# Substitutions in an antibody Fv directed at an Lrp/AsnC family regulator

The target was a bacterial Lrp/AsnC family transcriptional regulator, possibly a single domain of it.

Target sequence: MAAKAYCLIKVKPGKAFHVFESLSKLEYVELVEAVTGPYDIIAYLKAPDFSTLGKFILENIHTLDGIAETLTCNVIEFGK

Starting Fv, numbered sequentially along each chain: VH: EVQLVESGGGLVQPGGSLRLSCAASGYTFTDYRIHWVRQAPGKGLEWIGGIRVSFGKTIFSPKFKGRFTISADTSKNTAYLQMNSLRAEDTAVYYCARSSSVTGMDYWGQGTLVTVSS VL: DIQMTQSPSSLSASVGDRVTITCRASSSIVYGLVHWYQQKPGKAPKLLIYSATSLQSGVPSRFSGSRSGTDFTLTISSLQPEDFATYYCQQILTYYTFGQGTKVEIK

Backbone model:
Amino acid sequence: MAAKAYCLIKVKPGKAFHVFESLSKLEYVELVEAVTGPYDIIAYLKAPDFSTLGKFILENIHTLDGIAETLTCNVIEFGK
Amino acid sequence: EVQLVESGGGLVQPGGSLRLSCAASGYTFTDYRIHWVRQAPGKGLEWIGGIRVSFGKTIFSPKFKGRFTISADTSKNTAYLQMNSLRAEDTAVYYCARSSSVTGMDYWGQGTLVTVSS
Amino acid sequence: DIQMTQSPSSLSASVGDRVTITCRASSSIVYGLVHWYQQKPGKAPKLLIYSATSLQSGVPSRFSGSRSGTDFTLTISSLQPEDFATYYCQQILTYYTFGQGTKVEIK
């Protein structure tokens, strides 16, 4: 089954739009929104499995210019 | 049975507009993405853009940004390609295809021909 | 943006031959975001291999995919008459890009 996660992202000053745009064109990014609060961007990720998702995050999200910090929250499915 | 059927192709003059339709059946339309891919006579495949149907989010090849738009109507299980300011080099067979995060473009329509002639 | 350089552009081979088609990505690329398609004249493309190495349901086992660095390879282990077609690779990491195609002719 598909692996799902929410990636909470803090950006460097002045980099929010660049990071938002870079994420919006990535295959495993299903939705990306700029938000208020302690994080600047929330990305909903969906990939074939968690191994693939993990590699994608390391290789294609963590390497984006303008990211200061990320927190990845894997989706937990209750009673499904 | 999963099925995609393109329609709306035909002859159009340069500078004109045309809207193509991709009618989907046999699966849950909002669970998959829809893409438009074209192929000029004797040439290779060229991705135009796609739509994440569940969120209504589109993404385009930079080449087509501004002239073409993609939309979907979930009540009709149909995606659309609106083409504006058509040129002779837009002459091609236009395919729609579905995809998901698990597989590539696993089902394609049979294509609809668009001819742009001066 | 990521370009896929596919080689060769065409080839001729005999039934039973091992055929290898290669796509090179212009930058370091996610292994799971490359797919391979077969297209016969007058027909829509057909998915053969997804995620670089996974065989699509209903595709004969003589087809296989592999990756080495930025090089992605489609192999037909023993070419059959029905394998006459054009083959395309595709990357889907950022935007979608098809290779230019490889036409396989059987002698």
């Amino acid at each position: 089954m598909a692996a799902k996660a929410y990636c909470l992202i803090k950006v460097k000053p002045g980099k929010a739009f660049h990071v938002f745009e870079s994420l919006s064109k990535l295959e495993y990014v299903e939705l990306v929104e700029a938000v208020t609060g302690p994080y600047d961007i929330i990305a909903y990720l969906k990939a074939p499995d968690f191994s693939t998702l993990g590699k994608f995050i390391l290789e294609n999200i963590h390497t984006l210019d303008g990211i200061a910090e990320t927190l990845t929250c894997n989706v937990i499915e209750f009673g499904k | 049975e999963v099925q995609l059927v393109e329609s709306g192709g035909g002859l159009v003059q340069p500078g004109g507009s045309l809207r193509l339709s991709c009618a989907a059946s046999g699966y849950t339309f909002t669970d998959y993405r829809i893409h438009w891919v074209r192929q000029a006579p004797g040439k290779g495949l060229e991705w135009i853009g796609g739509i994440r149907v569940s969120f209504g989010k589109t993404i385009f090849s930079p080449k087509f940004k501004g002239r073409f738009t993609i939309s979907a109507d979930t009540s009709k299980n149909t995606a659309y390609l609106q083409m504006n300011s058509l040129r002779a080099e837009d002459t091609a067979v236009y395919y729609c295809a579905r995809s998901s995060s698990v597989t590539g473009m696993d089902y394609w329509g049979q294509g609809t021909l668009v001819t742009v002639s001066s | 943006d990521i370009q896929m350089t596919q080689s060769p552009s065409s080839l001729s081979a005999s039934v039973g031959d091992r055929v290898t088609i290669t796509c090179r990505a212009s930058s370091s690329i996610v292994y799971g975001l490359v797919h391979w398609y077969q297209q016969k004249p007058g027909k829509a493309p057909k998915l053969l291999i997804y995620s670089a190495t996974s065989l699509q349901s209903g595709v004969p086992s003589r087809f296989s995919g592999s990756r080495s660095g930025t090089d992605f390879t489609l192999t037909i282990s023993s070419l059959q008459p029905e394998d006459f077609a054009t083959y395309y690779c595709q990357q889907i990491l950022t935007y979608y890009t098809f290779g230019q195609g490889t036409k396989v002719e059987i002698k």

All structures and binding outcomes described here came from computation rather than measurement.

## The loops around target Glu27 and Tyr28

Step 1 made light-chain p.Ile92Leu in CDR-L3, where isoleucine lay against target Glu27. Introducing it left predicted affinity about the same, and the starting Fv remained the working design. Leucine also touched Glu27, suggesting that the two isomers served equally well. Elsewhere, heavy-chain Ser101 gained a hydrogen bond to the backbone of target Lys46.

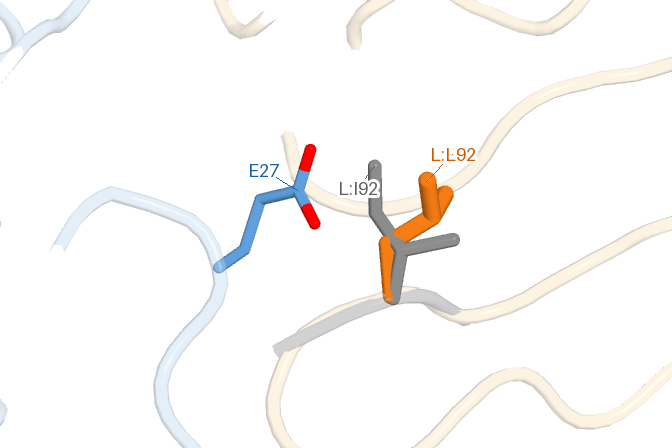
Light-chain p.Ile92Leu beside target Glu27, with the old side chain in gray, the new one in orange and the target in blue. Each close-up shows one of several predicted models, with close polar atoms joined by dashes; the discussion ignores those that don't recur across predictions.

Step 2 combined heavy-chain p.Arg52Thr with light-chain p.Leu33Phe. Arg52, in CDR-H2, had hydrogen-bonded to the target backbone at Leu26, Glu27 and Val29 and touched Glu30; Leu33, in CDR-L1, had contacted target Glu27 and Tyr28. Relative to the working design, predicted binding deteriorated sharply, and both were discarded. The variant could not be placed reliably. Threonine was probably too short to replace arginine's hydrogen bonds, although phenylalanine may also have contributed.

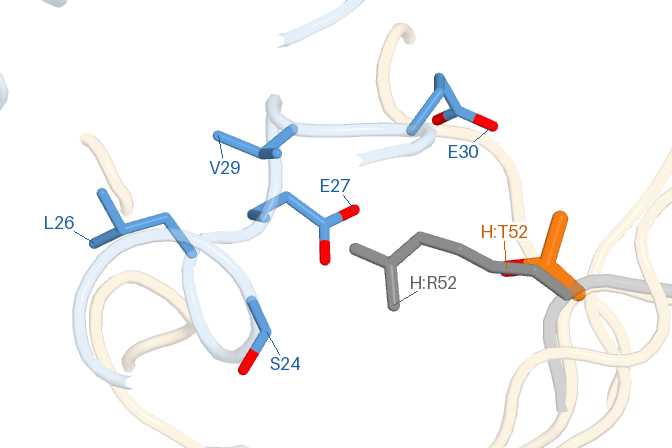
Heavy-chain p.Arg52Thr, superimposed on the earlier complex, with target Leu26, Glu27, Val29 and Glu30.

Step 3 paired heavy-chain p.Ser101Val with light-chain p.Gly32Leu. Ser101, in CDR-H3, had rested against target Tyr28 and Lys46, while Gly32 had no consistent target contact. The pair was predicted to fall far behind the working design and was dropped. No dependable complex emerged. Replacing glycine may have distorted CDR-L1, but this step did not separate the two effects.

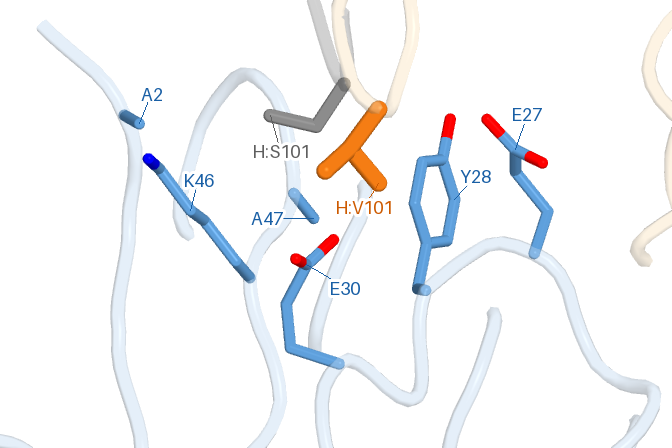
Heavy-chain p.Ser101Val, overlaid on the earlier complex, near target Tyr28, Lys46 and Ala47.

Step 4 changed the same serine, beside target Tyr28 and Lys46, through heavy-chain p.Ser101Gly alone. Modelled engagement was impaired, so serine stayed. The binding geometry was uncertain, but removing the side chain plausibly cost contact surface and loosened the loop.

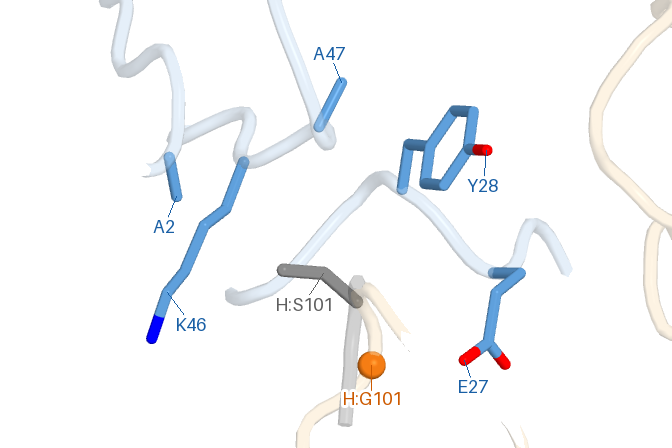
Heavy-chain p.Ser101Gly with target Tyr28, Lys46 and Ala47.

Step 5 joined heavy-chain p.Arg52Asn, at the arginine that bonded to the target backbone, with light-chain p.Leu93Ile. Leu93 had shared a backbone hydrogen bond with target Glu27 and leaned on target Phe56 and Asn60. The result was predicted to be a much poorer binder and was not retained. Its placement was unresolved; asparagine's shorter reach, isoleucine's branching near the backbone, or both could have been responsible.

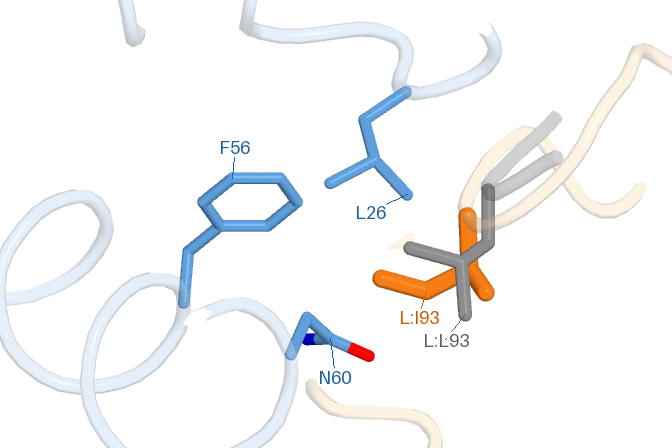
Light-chain p.Leu93Ile with target Leu26, Phe56 and Asn60.

## The surface around target Lys25 and Leu31

Step 6 made heavy-chain p.Ile59Leu in CDR-H2 and light-chain p.Tyr95Pro in CDR-L3, replacing residues that both touched target Lys25. Introducing them greatly lowered predicted affinity, and the working design was unchanged. No trustworthy arrangement was obtained. Proline restricts the backbone and lacks an amide hydrogen, so it may have disturbed its loop.

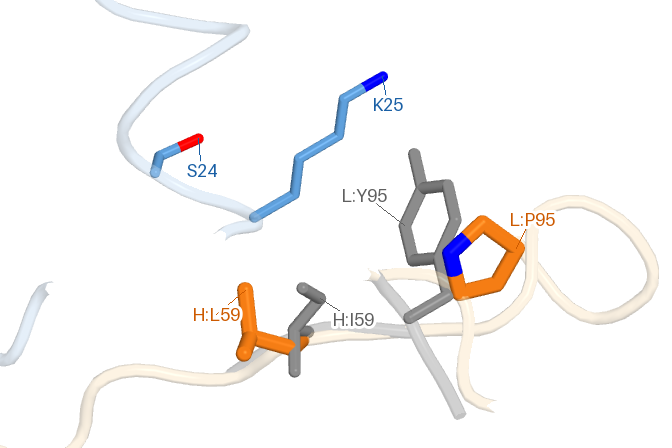
Heavy-chain p.Ile59Leu and light-chain p.Tyr95Pro, superimposed on the earlier complex, with target Ser24 and Lys25.

Step 7 combined heavy-chain p.Ile59Leu with heavy-chain p.Lys57Arg. Ile59 had contacted target Lys25, and Lys57 target Leu31. Computed binding improved, and both substitutions entered the working design. Arg57 hydrogen-bonded to the target backbone at Ser24, Val29 and Glu30 and lay against Ser24, Glu30 and Leu31, while Leu59 kept the Lys25 contact. Heavy-chain Arg52 gained a salt bridge to target Glu30, and light-chain Tyr31 lost contact with target Lys55. A guanidinium group can reach several carbonyls at once, a plausible source of the gain, although the arginine was not tested alone. The tolerance of leucine here also made proline the likelier liability in step 6.

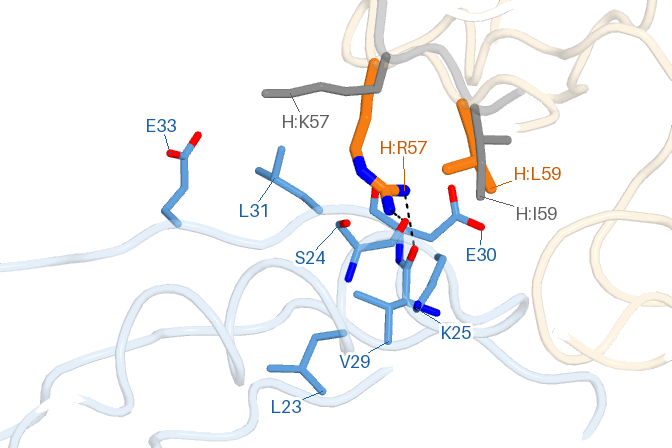
Heavy-chain p.Lys57Arg and p.Ile59Leu with target Ser24, Lys25, Val29, Glu30 and Leu31.

## The light-chain side of the interface

Step 8 made light-chain p.Tyr31Ser in CDR-L1, where tyrosine now had no persistent target contact. The variant was predicted to come out ahead and became the working design. Serine made no stable contact either, and a backbone hydrogen bond between light-chain Tyr95 and target Lys25, which came and went among the models, was lost. The contacts did not explain the improvement.

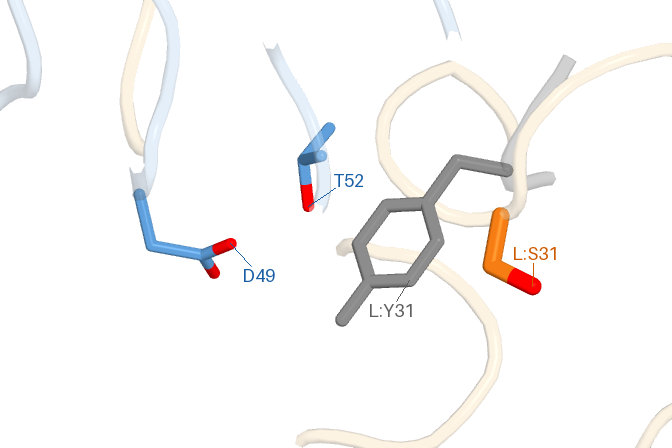
Light-chain p.Tyr31Ser with target Asp49 and Thr52.

Step 9 shortened a side chain touching target Glu27 through light-chain p.Ile92Val. Modelled engagement was enhanced, and valine was carried forward. It still met Glu27, while heavy-chain Ser101 shifted its packing from target Lys46 to Tyr28. Because leucine had been neutral, the smaller aliphatic group may have let the neighbouring loops settle more favorably.

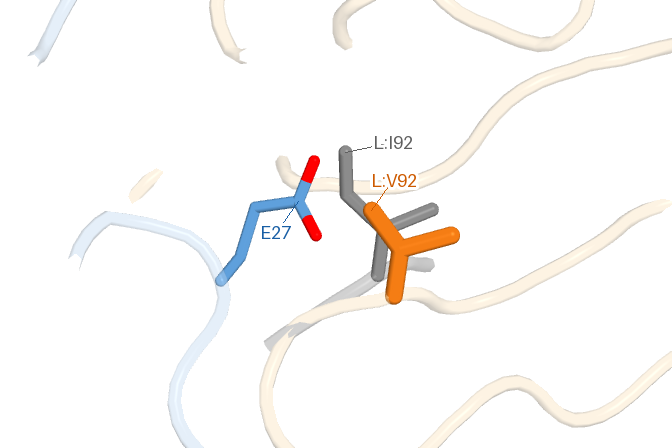
Light-chain p.Ile92Val beside target Glu27.

Step 10 introduced light-chain p.Leu93Gln and p.Tyr95Asn. Leu93 had contacted target Phe56 and Asn60, and Tyr95 target Lys25; their backbones had bonded to target Glu27 and Lys25, respectively. The variant was expected to be a far poorer binder and was set aside. The backbone bonds survived, but the packing at both positions disappeared, although light-chain Leu33 gained contact with target Phe56. The polar amides apparently could not replace the lost nonpolar surface.

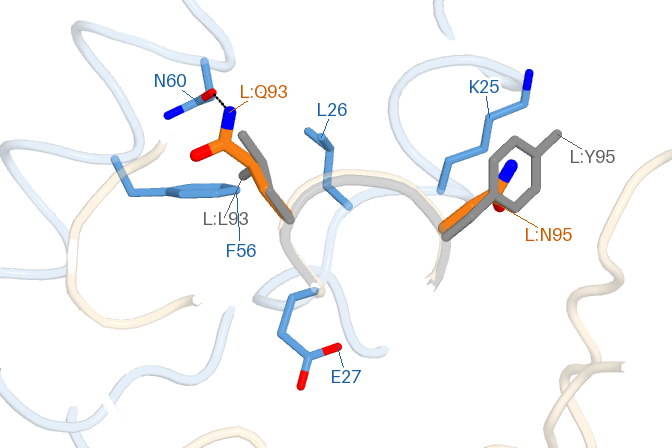
Light-chain p.Leu93Gln and p.Tyr95Asn with target Lys25, Glu27, Phe56 and Asn60.

## CDR-H3 and the region around target Lys46

Step 11 combined heavy-chain p.Ser101Thr with light-chain p.Ser31Thr. Ser101 had touched target Tyr28 and bonded to the Lys46 backbone, whereas Ser31 had only grazed Tyr28. Introducing the threonines kept predicted affinity about level, and neither was adopted. Thr101 retained the Tyr28 contact without the hydrogen bond, and Thr31 reached target Phe56. Small gains and losses may have cancelled.

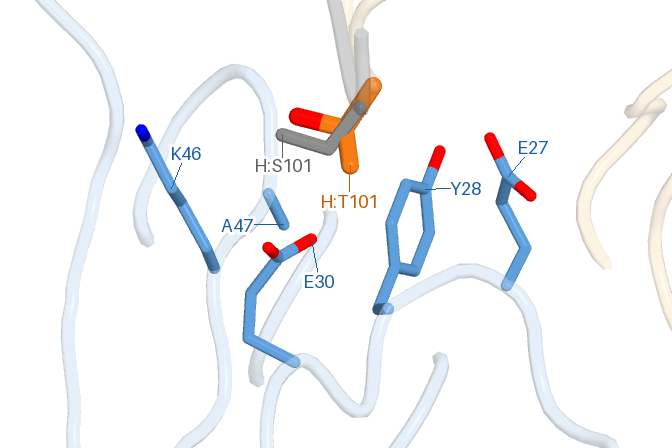
Heavy-chain p.Ser101Thr with target Tyr28, Lys46 and Ala47.

Step 12 made heavy-chain p.Ser101Val and p.Val102Phe. Ser101 had the same contacts with target Tyr28 and Lys46, and Val102 had rested on target Pro48. Predicted binding improved, and both joined the working design. Val101 contacted target Tyr28, Lys46, Ala47 and Pro48, while Phe102 spanned target Ala2 and Pro48. Heavy-chain Phe55 lost a contact with target Glu30. Broader nonpolar packing probably outweighed the lost serine hydrogen bond, though neither substitution could be credited alone. Valine's acceptance here also cast suspicion on light-chain p.Gly32Leu in step 3.

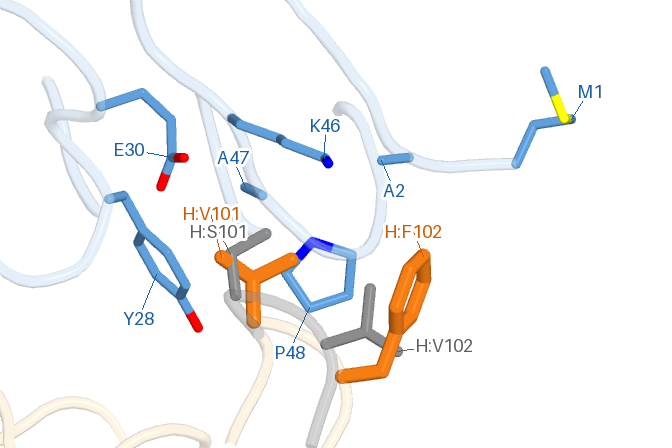
Heavy-chain p.Ser101Val and p.Val102Phe with target Ala2, Tyr28, Lys46, Ala47 and Pro48.

## The target segment from Ser24 to Glu30

Step 13 paired heavy-chain p.Arg52Ser with heavy-chain p.Ser100Arg. Arg52 had bonded to the target backbone and formed a salt bridge with Glu30; Ser100 had merely brushed target Glu27. The pair was predicted to come out far behind and was discarded. Its orientation on the target could not be established. An arginine added in CDR-H3 apparently did not compensate for the one removed from CDR-H2, and may have carried its own cost.

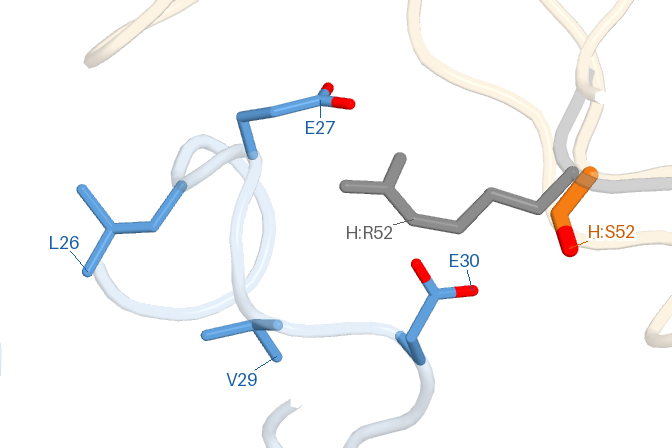
Heavy-chain p.Arg52Ser with target Leu26, Glu27, Val29 and Glu30.

Step 14 made light-chain p.Val92Tyr, where valine adjoined target Glu27. Modelled engagement was impaired, and valine was kept. Tyrosine still touched Glu27, and light-chain Thr94 gained contact with target Leu26. These contacts did not account for the decline, but the ring may have been too bulky for the site.

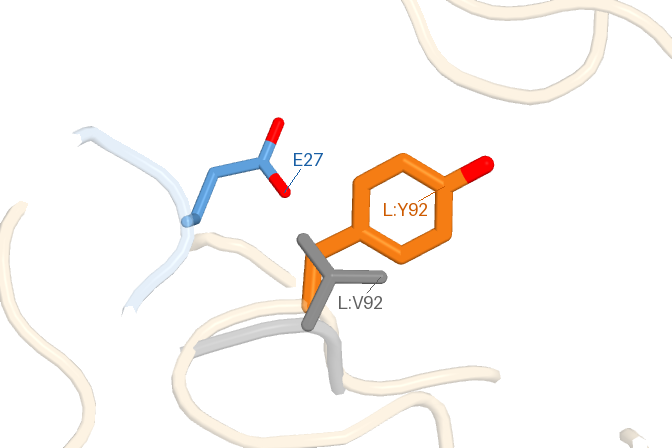
Light-chain p.Val92Tyr beside target Glu27.

Step 15 combined heavy-chain p.Arg57Lys with light-chain p.Val92Ser. Arg57 had engaged target Ser24 and Val29 through Leu31, and Val92 target Glu27. The variant was predicted to be a poorer binder and was not adopted. Lysine kept the hydrogen bonds to Ser24 and Val29 but lost Glu30 and Leu31, and serine scarcely reached Glu27. Heavy-chain Arg52 also lost its packing against target Glu30, and light-chain Tyr95 its bond to target Lys25. New contacts, including light-chain Ser28 with target Glu59 and light-chain Val30 with target Lys55, seemingly did not offset these losses.

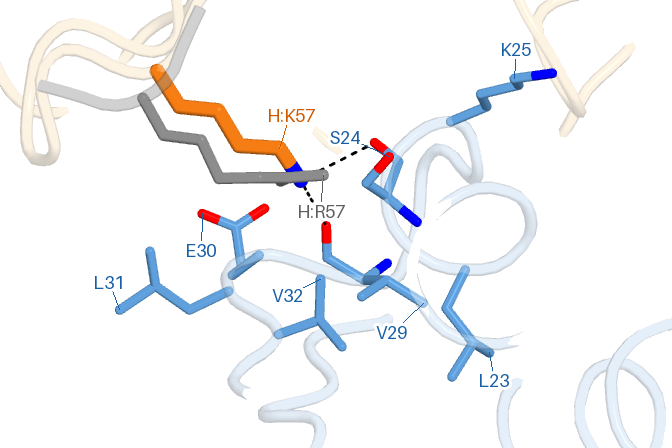
Heavy-chain p.Arg57Lys with target Ser24, Val29, Glu30 and Leu31.

## The interface as a whole

The best design arose in step 12 and was predicted to bind far better than the starting Fv. It carried heavy-chain p.Lys57Arg, p.Ile59Leu, p.Ser101Val and p.Val102Phe, with light-chain p.Tyr31Ser and p.Ile92Val.

Final sequence: VH: EVQLVESGGGLVQPGGSLRLSCAASGYTFTDYRIHWVRQAPGKGLEWIGGIRVSFGRTLFSPKFKGRFTISADTSKNTAYLQMNSLRAEDTAVYYCARSSVFTGMDYWGQGTLVTVSS VL: DIQMTQSPSSLSASVGDRVTITCRASSSIVSGLVHWYQQKPGKAPKLLIYSATSLQSGVPSRFSGSRSGTDFTLTISSLQPEDFATYYCQQVLTYYTFGQGTKVEIK

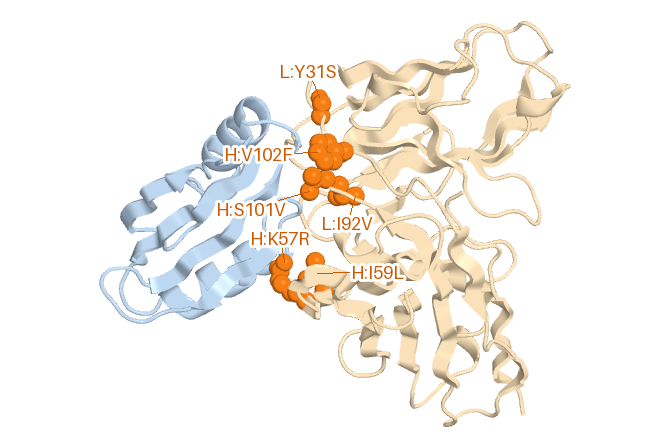
The final complex, with the target in pale blue, the binder in pale orange and the substituted side chains as orange spheres.

The predictions favored a polar center flanked by nonpolar packing. Heavy-chain Arg52 and Arg57 supplied long hydrogen-bond donors to the target backbone between Ser24 and Glu30. Heavy-chain Arg33 paired with target Glu27 and Glu30, light-chain Tyr96 bonded to Glu27, and heavy-chain Phe55 covered target Leu31 and Tyr44, although these three were never varied.

Around that center, the models preferred hydrophobic heavy-chain Val101 and Phe102 near target Pro48, light-chain Leu93 against target Phe56, and light-chain Tyr95 with an aliphatic heavy-chain residue 59 against target Lys25. In the light chain, they also favored compact valine at position 92 and serine over tyrosine at position 31.

Glycine at heavy-chain 101 and tyrosine at light-chain 92 were individually disfavored. On the evidence of paired substitutions only, the predictions also argued against shortening heavy-chain Arg52 or Arg57, enlarging light-chain Gly32, placing small or amide-bearing polar residues at light-chain 92, 93 and 95, or putting proline at light-chain 95.